Side-chain swaps in a nanobody against a death-on-curing family toxin

The starting design was a 124-residue nanobody modelled against a death-on-curing family toxin from a type II toxin-antitoxin system of Meiothermus sp., possibly a single domain of that protein.

Target sequence: MPSPNSKEKYWYRYRGYQYPTVAYVEILHEAVIKEAGGLPGIKDQGLLDSAMHAPVRAVGGEDLYPTFFAKVAALGYFIARNHPFADGNKRTSFAVMADVLEKNGYYLQWEVSTATLIMPLLAAGHLEISGLRFALLHGCDLDTADDSL

Starting nanobody sequence: QVQLVESGGGLVQPGGSLRLSCAASGFIYGAFILGWFRQDPGKEREFVAALSWYDGSTAYADSVKGRFTISRDNAKNTLYLQMNNPKPEDTAVYYCARKLWLDDGLGAEYFRYWGQGTQVTVSS

Folding the sequences together gives this model.
Amino acid sequence: MPSPNSKEKYWYRYRGYQYPTVAYVEILHEAVIKEAGGLPGIKDQGLLDSAMHAPVRAVGGEDLYPTFFAKVAALGYFIARNHPFADGNKRTSFAVMADVLEKNGYYLQWEVSTATLIMPLLAAGHLEISGLRFALLHGCDLDTADDSL
Amino acid sequence: QVQLVESGGGLVQPGGSLRLSCAASGFIYGAFILGWFRQDPGKEREFVAALSWYDGSTAYADSVKGRFTISRDNAKNTLYLQMNNPKPEDTAVYYCARKLWLDDGLGAEYFRYWGQGTQVTVSS
């Protein structure tokens, strides 16, 4: 059952939203491997740390990914593209985006078949962060032209 | 999209048995908990049992321990509640619900996805 002793071990707050820690995504990856198969473990810790830092990355005092959905897209993008895990990078990318959205009160309404079309495009470099943000907004039934999200 | 569909409710006699099912679809990957709640008219939903999809651990309300068993079928993405020796006070609408695994307790306020419910009536 849930571990009540480390509330902030798995989630942190930044600019009004909650984002996952490295510890959270490691457990999520383990669950993905248990369900779908593949090699367990982290292939490159630096790439994982870099991907998980995306929501708070700033240049000159300005967030590199300025909106919530851009930050979620960046998280998913870097996990899928940089392959920090031995296996399951696409599935972990999808799962982390869905969980971050759910934690913050959004439903990602993609069917599994939709995810199986989008995630390979993302991993192959054919879908960029801005396109992924668009797809996430659409998948949550939100106005894709809303620049504040 | 996450969908939860309960089935298996109905009329059961005291001392009999009934098995409820909850078919989960959509985002069934990851570290989450599925649970059963029940509700009498005019009352709040009451926790019955929960099962972690991540590690298989379970929790039960004291009122059902030793009588009800929660279980799953990973291949079918289906949660079960085996109700043995039901009592008239177990009469309620039973709901399947889902929450993220980490950080929070098992109160109804932590469960984000809910089924439509299935009625269980235990005859007197």

Residues are numbered sequentially along each chain, not by an antibody numbering scheme. All structures and outcomes here were predicted by computer, and none was tested experimentally.

The nanobody engaged the toxin with all three of its binding loops, the CDRs. In CDR3, Leu100 rested on the toxin helix carrying Asp99, Glu102 and Lys103, while Arg98 and Asp103 formed salt bridges to toxin Glu102 and Lys103, respectively. Nanobody Arg112 and Tyr113 lay where that helix gives way to a loop. On another toxin helix, Ile27 was met by nanobody Trp101, Leu102 and Tyr54, and Glu35 by nanobody Tyr29. Several side chains gathered around the toxin's N-terminus, and the nanobody's own Gln1 made a backbone hydrogen bond with toxin Trp110.

A script chose the swaps. Each trial was built on, and compared with, the best design up to that point, called the working design.

Trial 1. I28S/T58L left predicted affinity about the same. Ile28 in CDR1 only grazed toxin Glu35, and Thr58 in CDR2 only grazed toxin Met1; their replacements did likewise. Both positions were then at the fringe of the interface, which probably explains why exchanging polar and nonpolar character mattered so little. The working design was unchanged.

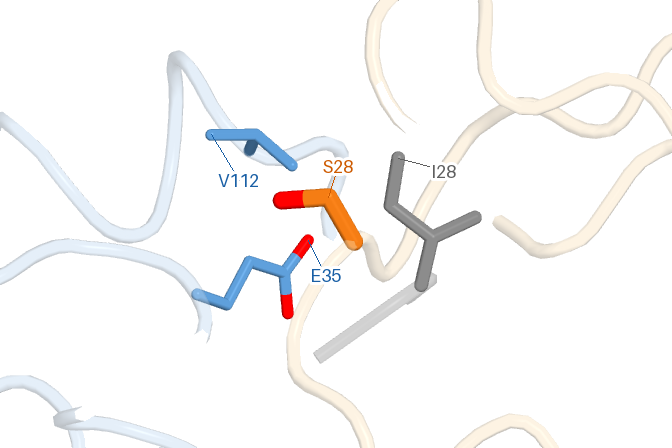
The I28S swap near toxin Glu35 and Val112, with the old side chain in gray, the new one in orange and toxin residues in blue, as in all the close-ups. In every panel, a dashed line is a polar contact in that particular model; a bond that most other predictions lack is treated as absent in the text.

Trial 2. I33H/Y113N was predicted to destabilize the complex. Ile33 in CDR1 had packed against toxin Met1 and Pro2, and Tyr113 in CDR3 against toxin Glu102 and Tyr107. The variant could not be placed reliably, so its new contacts were unknown. Both swaps put more polar groups where there had been packing, but this trial alone could not divide the blame. The pair was discarded.

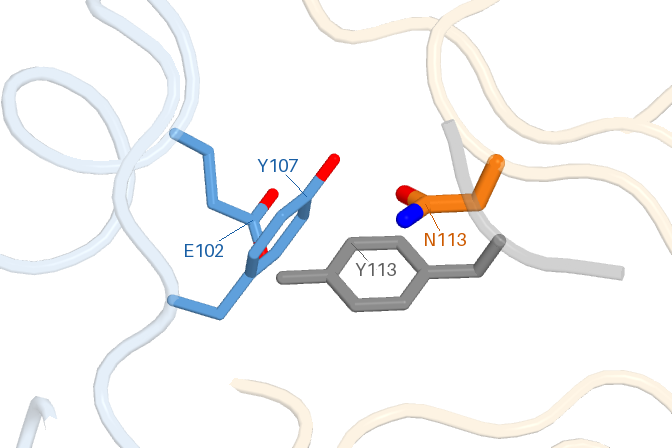
Y113N beside toxin Glu102 and Tyr107.

Trial 3. Y113N by itself made no appreciable difference to predicted affinity. The shorter asparagine kept only a light touch on toxin Glu102 and Tyr107. Elsewhere, the backbone of nanobody Gly30 gained a hydrogen bond to toxin Glu35, while nanobody Arg112 came close to the like charge of toxin Lys103, so gains and losses may have cancelled. The previous setback therefore pointed to I33H, alone or in combination. The working design kept Tyr113.

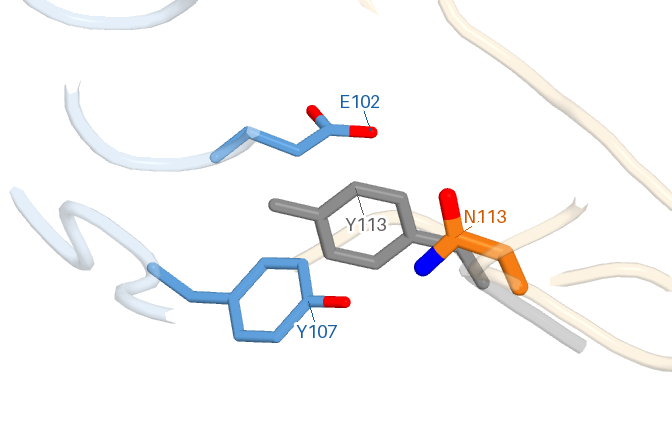
The single swap Y113N, with toxin Glu102 and Tyr107.

Trial 4. With L100P, predicted affinity was far lower. Leu100 in CDR3 had lain across toxin Asp99, Glu102 and Lys103, and without it no dependable binding arrangement emerged. Although those toxin residues are charged, the carbon stems of their side chains offer a surface for a leucine to cover. Proline has less reach, restricts the backbone and lacks an amide hydrogen, so it may have spoiled both the packing and the loop's shape. Leu100 stayed.

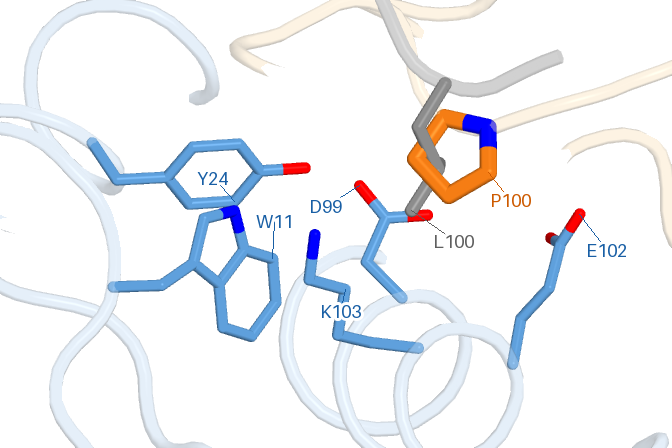
L100P among toxin Trp11, Tyr24, Asp99, Glu102 and Lys103.

Trial 5. The CDR3 pair W101R/L106M was predicted to destabilize the complex. Trp101 had covered toxin Ile27, and Leu106 had packed on toxin Met1; the variant's position was uncertain. Placing a charged arginine by a hydrophobic isoleucine seemed the likelier cause, since leucine to methionine is a mild change, but neither swap was tested alone. Neither was kept.

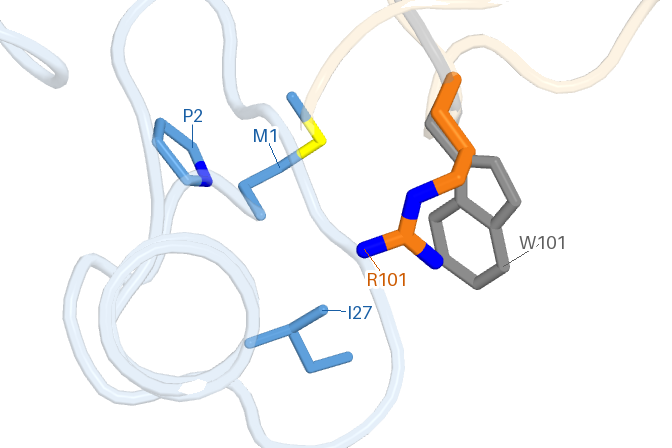
W101R, shown with toxin Met1, Pro2 and Ile27.

Trial 6. Predicted affinity was lower for Y29R/Y54F. Tyr29 in CDR1 had leaned on toxin Glu35, while Tyr54 in CDR2 had packed on toxin Ile27 and Ala31 and hydrogen-bonded to Glu30. Phenylalanine retains the ring but lacks the hydroxyl, which may have cost that bond. Arginine could in principle pair with Glu35, but the model gave no trustworthy placement in which to look for this. Both swaps were set aside.

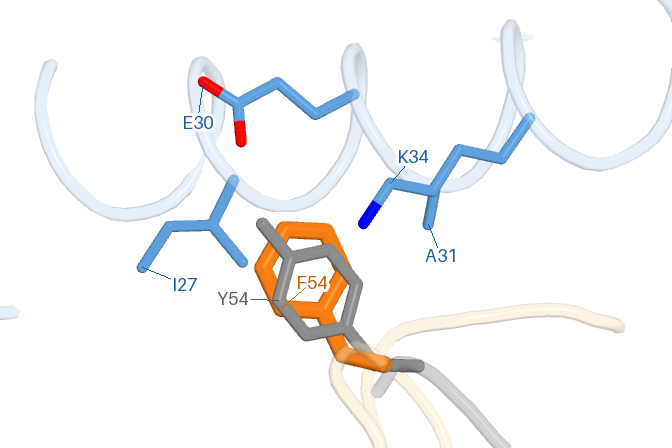
Y54F next to toxin Ile27, Glu30, Ala31 and Lys34.

Trial 7. A31L/R112F was predicted to stabilize the complex greatly. In CDR1, the small Ala31 had scarcely reached toxin Ile27, Leu28 and Ala31, whereas leucine packed against this whole hydrophobic patch. In CDR3, Phe112 kept the arginine's contacts with toxin Glu102 and Gly105, extended them to Tyr106 and Tyr107, and made a backbone hydrogen bond to Tyr107. It also removed a positive charge from the neighborhood of toxin Lys103. Both swaps plausibly buried more nonpolar surface, though their shares of the gain could not be separated. The variant became the working design.

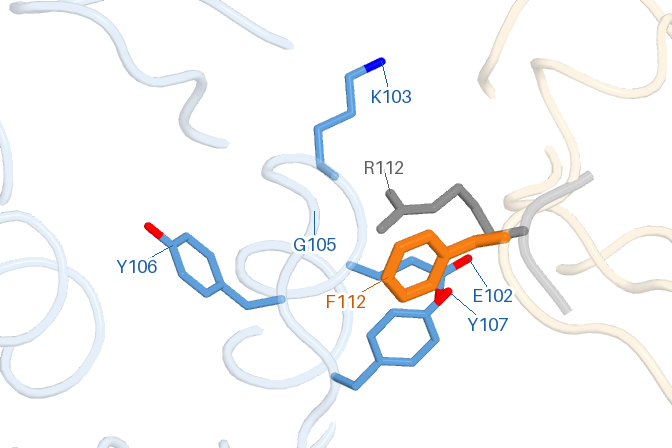
R112F against toxin Glu102, Lys103, Gly105, Tyr106 and Tyr107.

Trial 8. Y29S/I33L gave a higher predicted affinity. The CDR1 contacts had shifted in the new working design: Tyr29 now packed on toxin Leu28, Ala95 and Asp99, with a hydrogen bond to Asp99, and Ile33 no longer touched the toxin consistently. Ser29 merely brushed toxin Leu28, Ala31, Val32 and Glu35, and Leu33 made no lasting contact either. These contacts did not explain the gain. Removing a bulky ring may have let the loop settle, or Leu33 may have acted indirectly. Both swaps were carried forward.

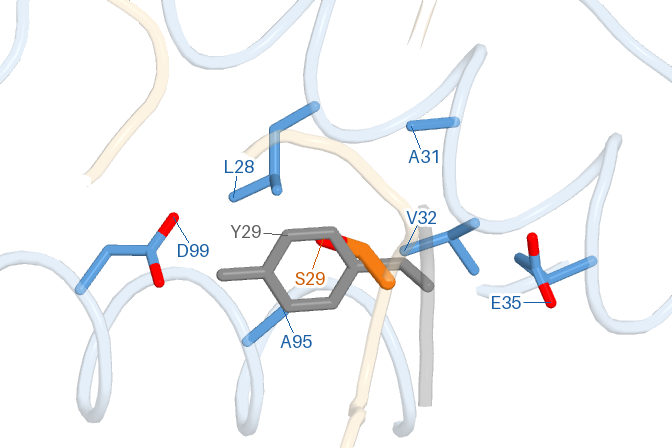
Y29S with toxin Leu28, Ala31, Val32, Glu35, Ala95 and Asp99.

Trial 9. The single swap R98K was predicted to stabilize the complex further. At the base of CDR3, lysine formed the same salt bridge to toxin Glu102 that arginine had. Its slimmer charged end may have fitted the space better, although the contacts showed no difference to account for the result. Lys98 joined the working design.

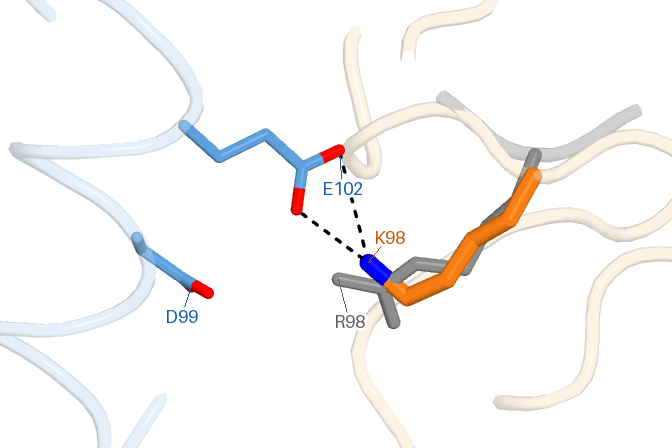
R98K facing toxin Asp99 and Glu102.

Trial 10. Predicted affinity was much lower with D55G/F112I, and no clear binding position was found. Asp55 in CDR2 had only skimmed toxin Lys34, whereas Phe112 had spread over toxin Glu102, Gly105, Tyr106 and Tyr107. A shorter, branched isoleucine probably could not cover that surface as a flat ring did. Glycine might also have loosened CDR2 and removed a weak attraction to Lys34. The working design stood.

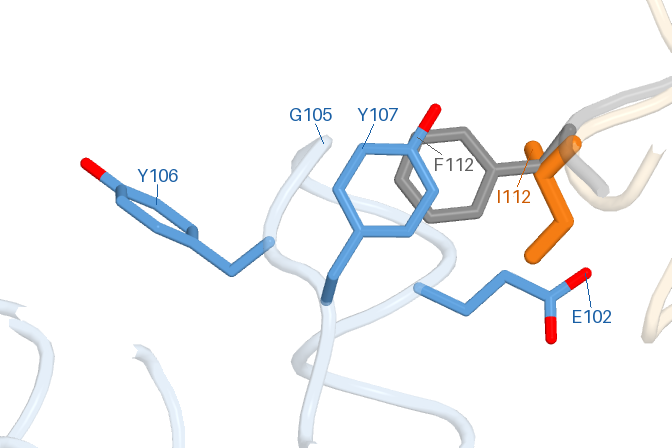
F112I laid onto the earlier design's pose, with toxin Glu102, Gly105, Tyr106 and Tyr107.

Trial 11. K99R/L100N was predicted to destabilize the complex severely. Nanobody Lys99 had made only a glancing contact with toxin Glu102, and arginine preserved its charge. Suspicion thus fell mainly on the loss of Leu100 from toxin Asp99, Glu102 and Lys103. Asparagine, like proline earlier, would supply less hydrophobic reach. This remained an inference, since the CDR3 swaps came together and the variant had no well-defined placement. It was dropped.

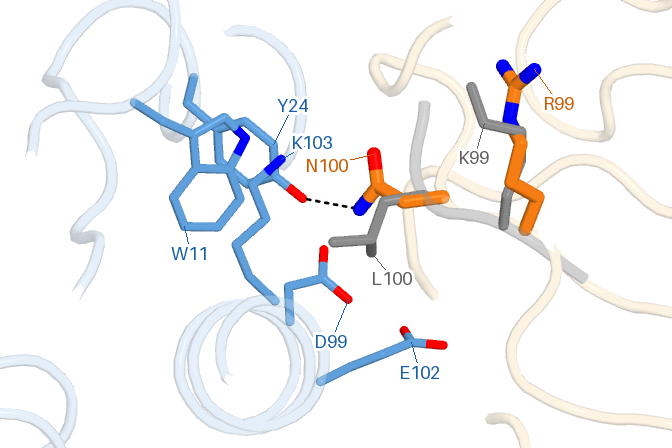
L100N and K99R near toxin Trp11, Tyr24, Asp99, Glu102 and Lys103.

Trial 12. For I28L/Y113D, predicted affinity was far lower, and the model failed to settle on an arrangement. Nanobody Ile28, once peripheral, by now packed against toxin Arg91, Phe94 and Ala95, where even a change in branching might matter. Aspartate at position 113 would replace a packing ring with a negative charge beside toxin Glu102. Repulsion could explain why neutral asparagine had been tolerated and this variant was not, though the earlier test used a different background. Neither swap was adopted.

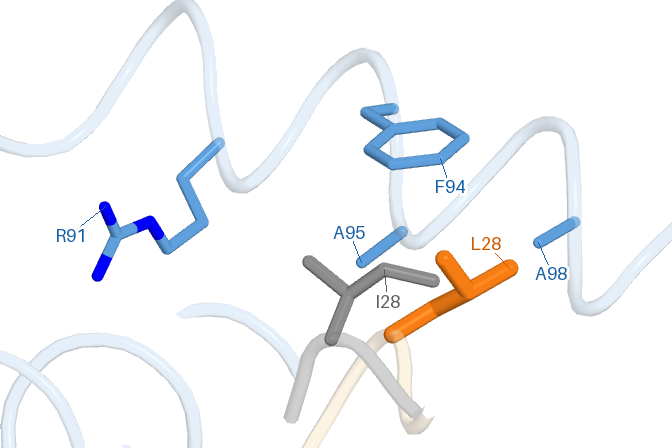
I28L laid onto the earlier design's pose, beside toxin Arg91, Phe94, Ala95 and Ala98.

Trial 13. S29L was predicted to destabilize the complex. Ser29 sat against toxin Ala31 and Val32 in the working design, but leucine went to toxin Phe94 instead. CDR1 rearranged with it: Ile28 lost its packing on toxin Phe94 and Ala95, while nanobody Phe27 took up contacts with toxin Phe94, Leu108 and Trp110. The new hydrophobic contacts apparently did not repay the disturbance. Ser29 was retained.

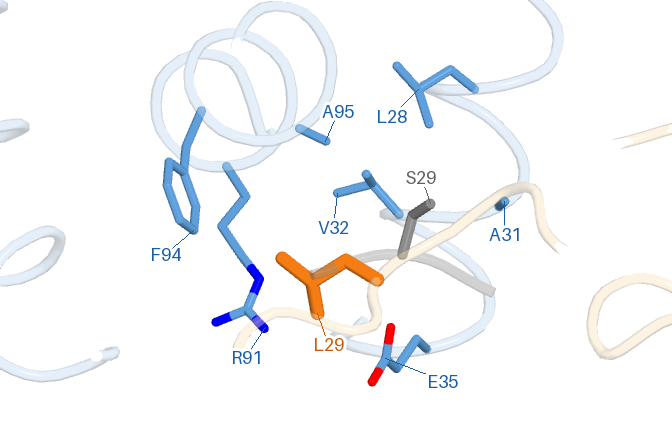
S29L amid toxin Leu28, Ala31, Val32, Glu35, Arg91, Phe94 and Ala95.

Trial 14. S29N left the predicted stability of the complex essentially unchanged. Asparagine packed on toxin Leu28 and Ala95 and hydrogen-bonded to Asp99. Nanobody Ile28 again gave up toxin Phe94 and Ala95, and Phe27 moved onto toxin Phe94, Trp110 and Glu111. Displacing Ile28 was therefore not enough to explain the leucine result. Asparagine may have broken even by making a hydrogen bond that leucine could not, without the bulk of the original tyrosine. The working design kept serine.

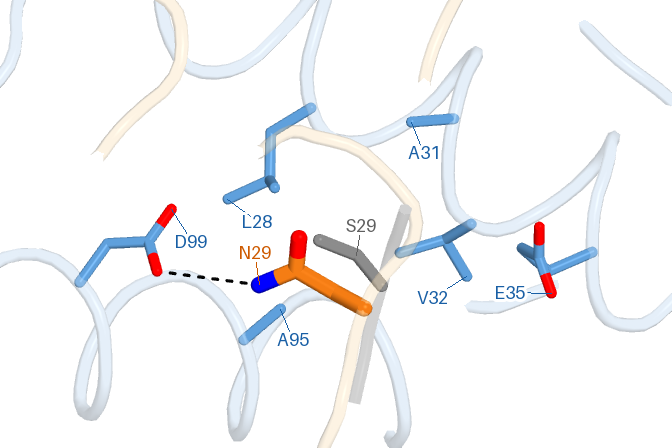
S29N with toxin Leu28, Ala31, Val32, Glu35, Ala95 and Asp99.

Trial 15. A large loss of predicted affinity followed L100D/F112W, for which no reliable complex could be modelled. Aspartate would put a negative charge where Leu100 had covered toxin Asp99, Glu102 and Lys103, two of them acidic. Tryptophan might also have been too large for the seat of Phe112 along toxin Gly105 to Tyr107. Because every replacement of Leu100 had accompanied a large loss, this trial said little about tryptophan itself. The pair was rejected.

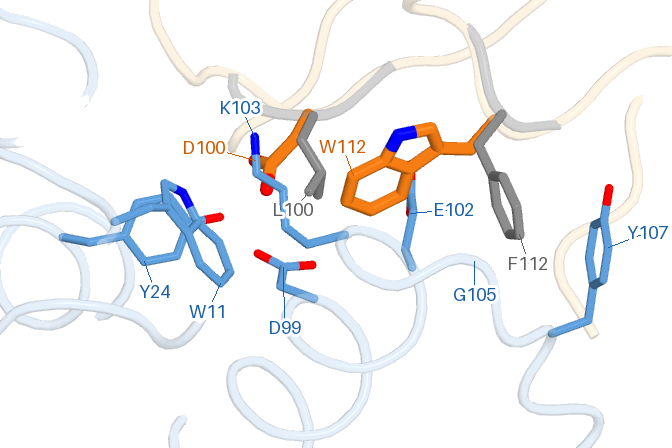
F112W and L100D laid onto the earlier design's pose, with toxin Trp11, Tyr24, Asp99, Glu102, Lys103, Gly105 and Tyr107.

Trial 16. Y54L was predicted to destabilize the complex markedly. Tyr54 had packed on toxin Ile27 and Ala31, with a hydrogen bond to Glu30 and a backbone hydrogen bond to Lys34. Leucine kept only the contact with Ala31, and nanobody Trp101 lost its hold on Ile27 as well. The tyrosine seemed to combine ring packing, polar anchoring and support for a neighboring loop, which also fitted the poorer showing of the variant containing Y54F. Tyr54 remained.

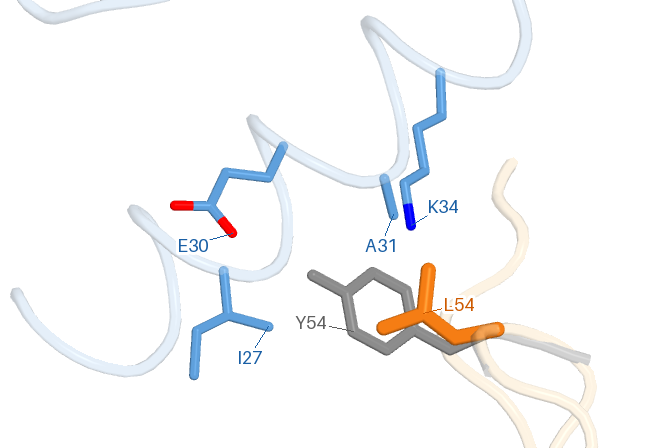
Y54L beside toxin Ile27, Glu30, Ala31 and Lys34.

The best design overall was the one reached in trial 9. It carried Y29S/A31L/I33L/R98K/R112F, had a well-defined modelled interface, and showed far higher predicted affinity than the start.

Final nanobody sequence: QVQLVESGGGLVQPGGSLRLSCAASGFISGLFLLGWFRQDPGKEREFVAALSWYDGSTAYADSVKGRFTISRDNAKNTLYLQMNNPKPEDTAVYYCAKKLWLDDGLGAEYFFYWGQGTQVTVSS

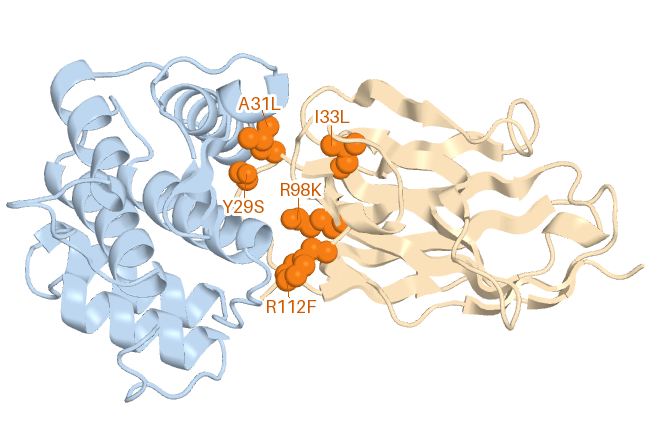
The whole final complex, with the toxin in pale blue, the nanobody in pale orange and side chains that differ from the start as orange spheres.

The predictions favored a binder that spanned two toxin helices and an adjoining loop. On the first helix, they favored hydrophobic cover for toxin Tyr24, Ile27 and Leu28, supplied by nanobody Leu31 and Trp101, together with a tyrosine at position 54 that could both pack and bond to toxin Glu30. On the second, they favored leucine at position 100 across toxin Asp99, Glu102 and Lys103, and lysine at position 98 to pair with Glu102. The toxin loop from Gly105 to Tyr107 was best served by phenylalanine at position 112, with Tyr113 alongside. Nanobody position 29 did best with a small polar side chain, next to an Ile28 that reached toxin Phe94 and Ala95.

The clearest things to avoid, each shown by a single swap, were proline at nanobody position 100 and leucine at 29 or 54. Paired swaps also argued, less directly, against polar residues at position 100, new acidic groups near toxin Asp99 and Glu102, a charge facing toxin Ile27, and giving up the ring at position 112.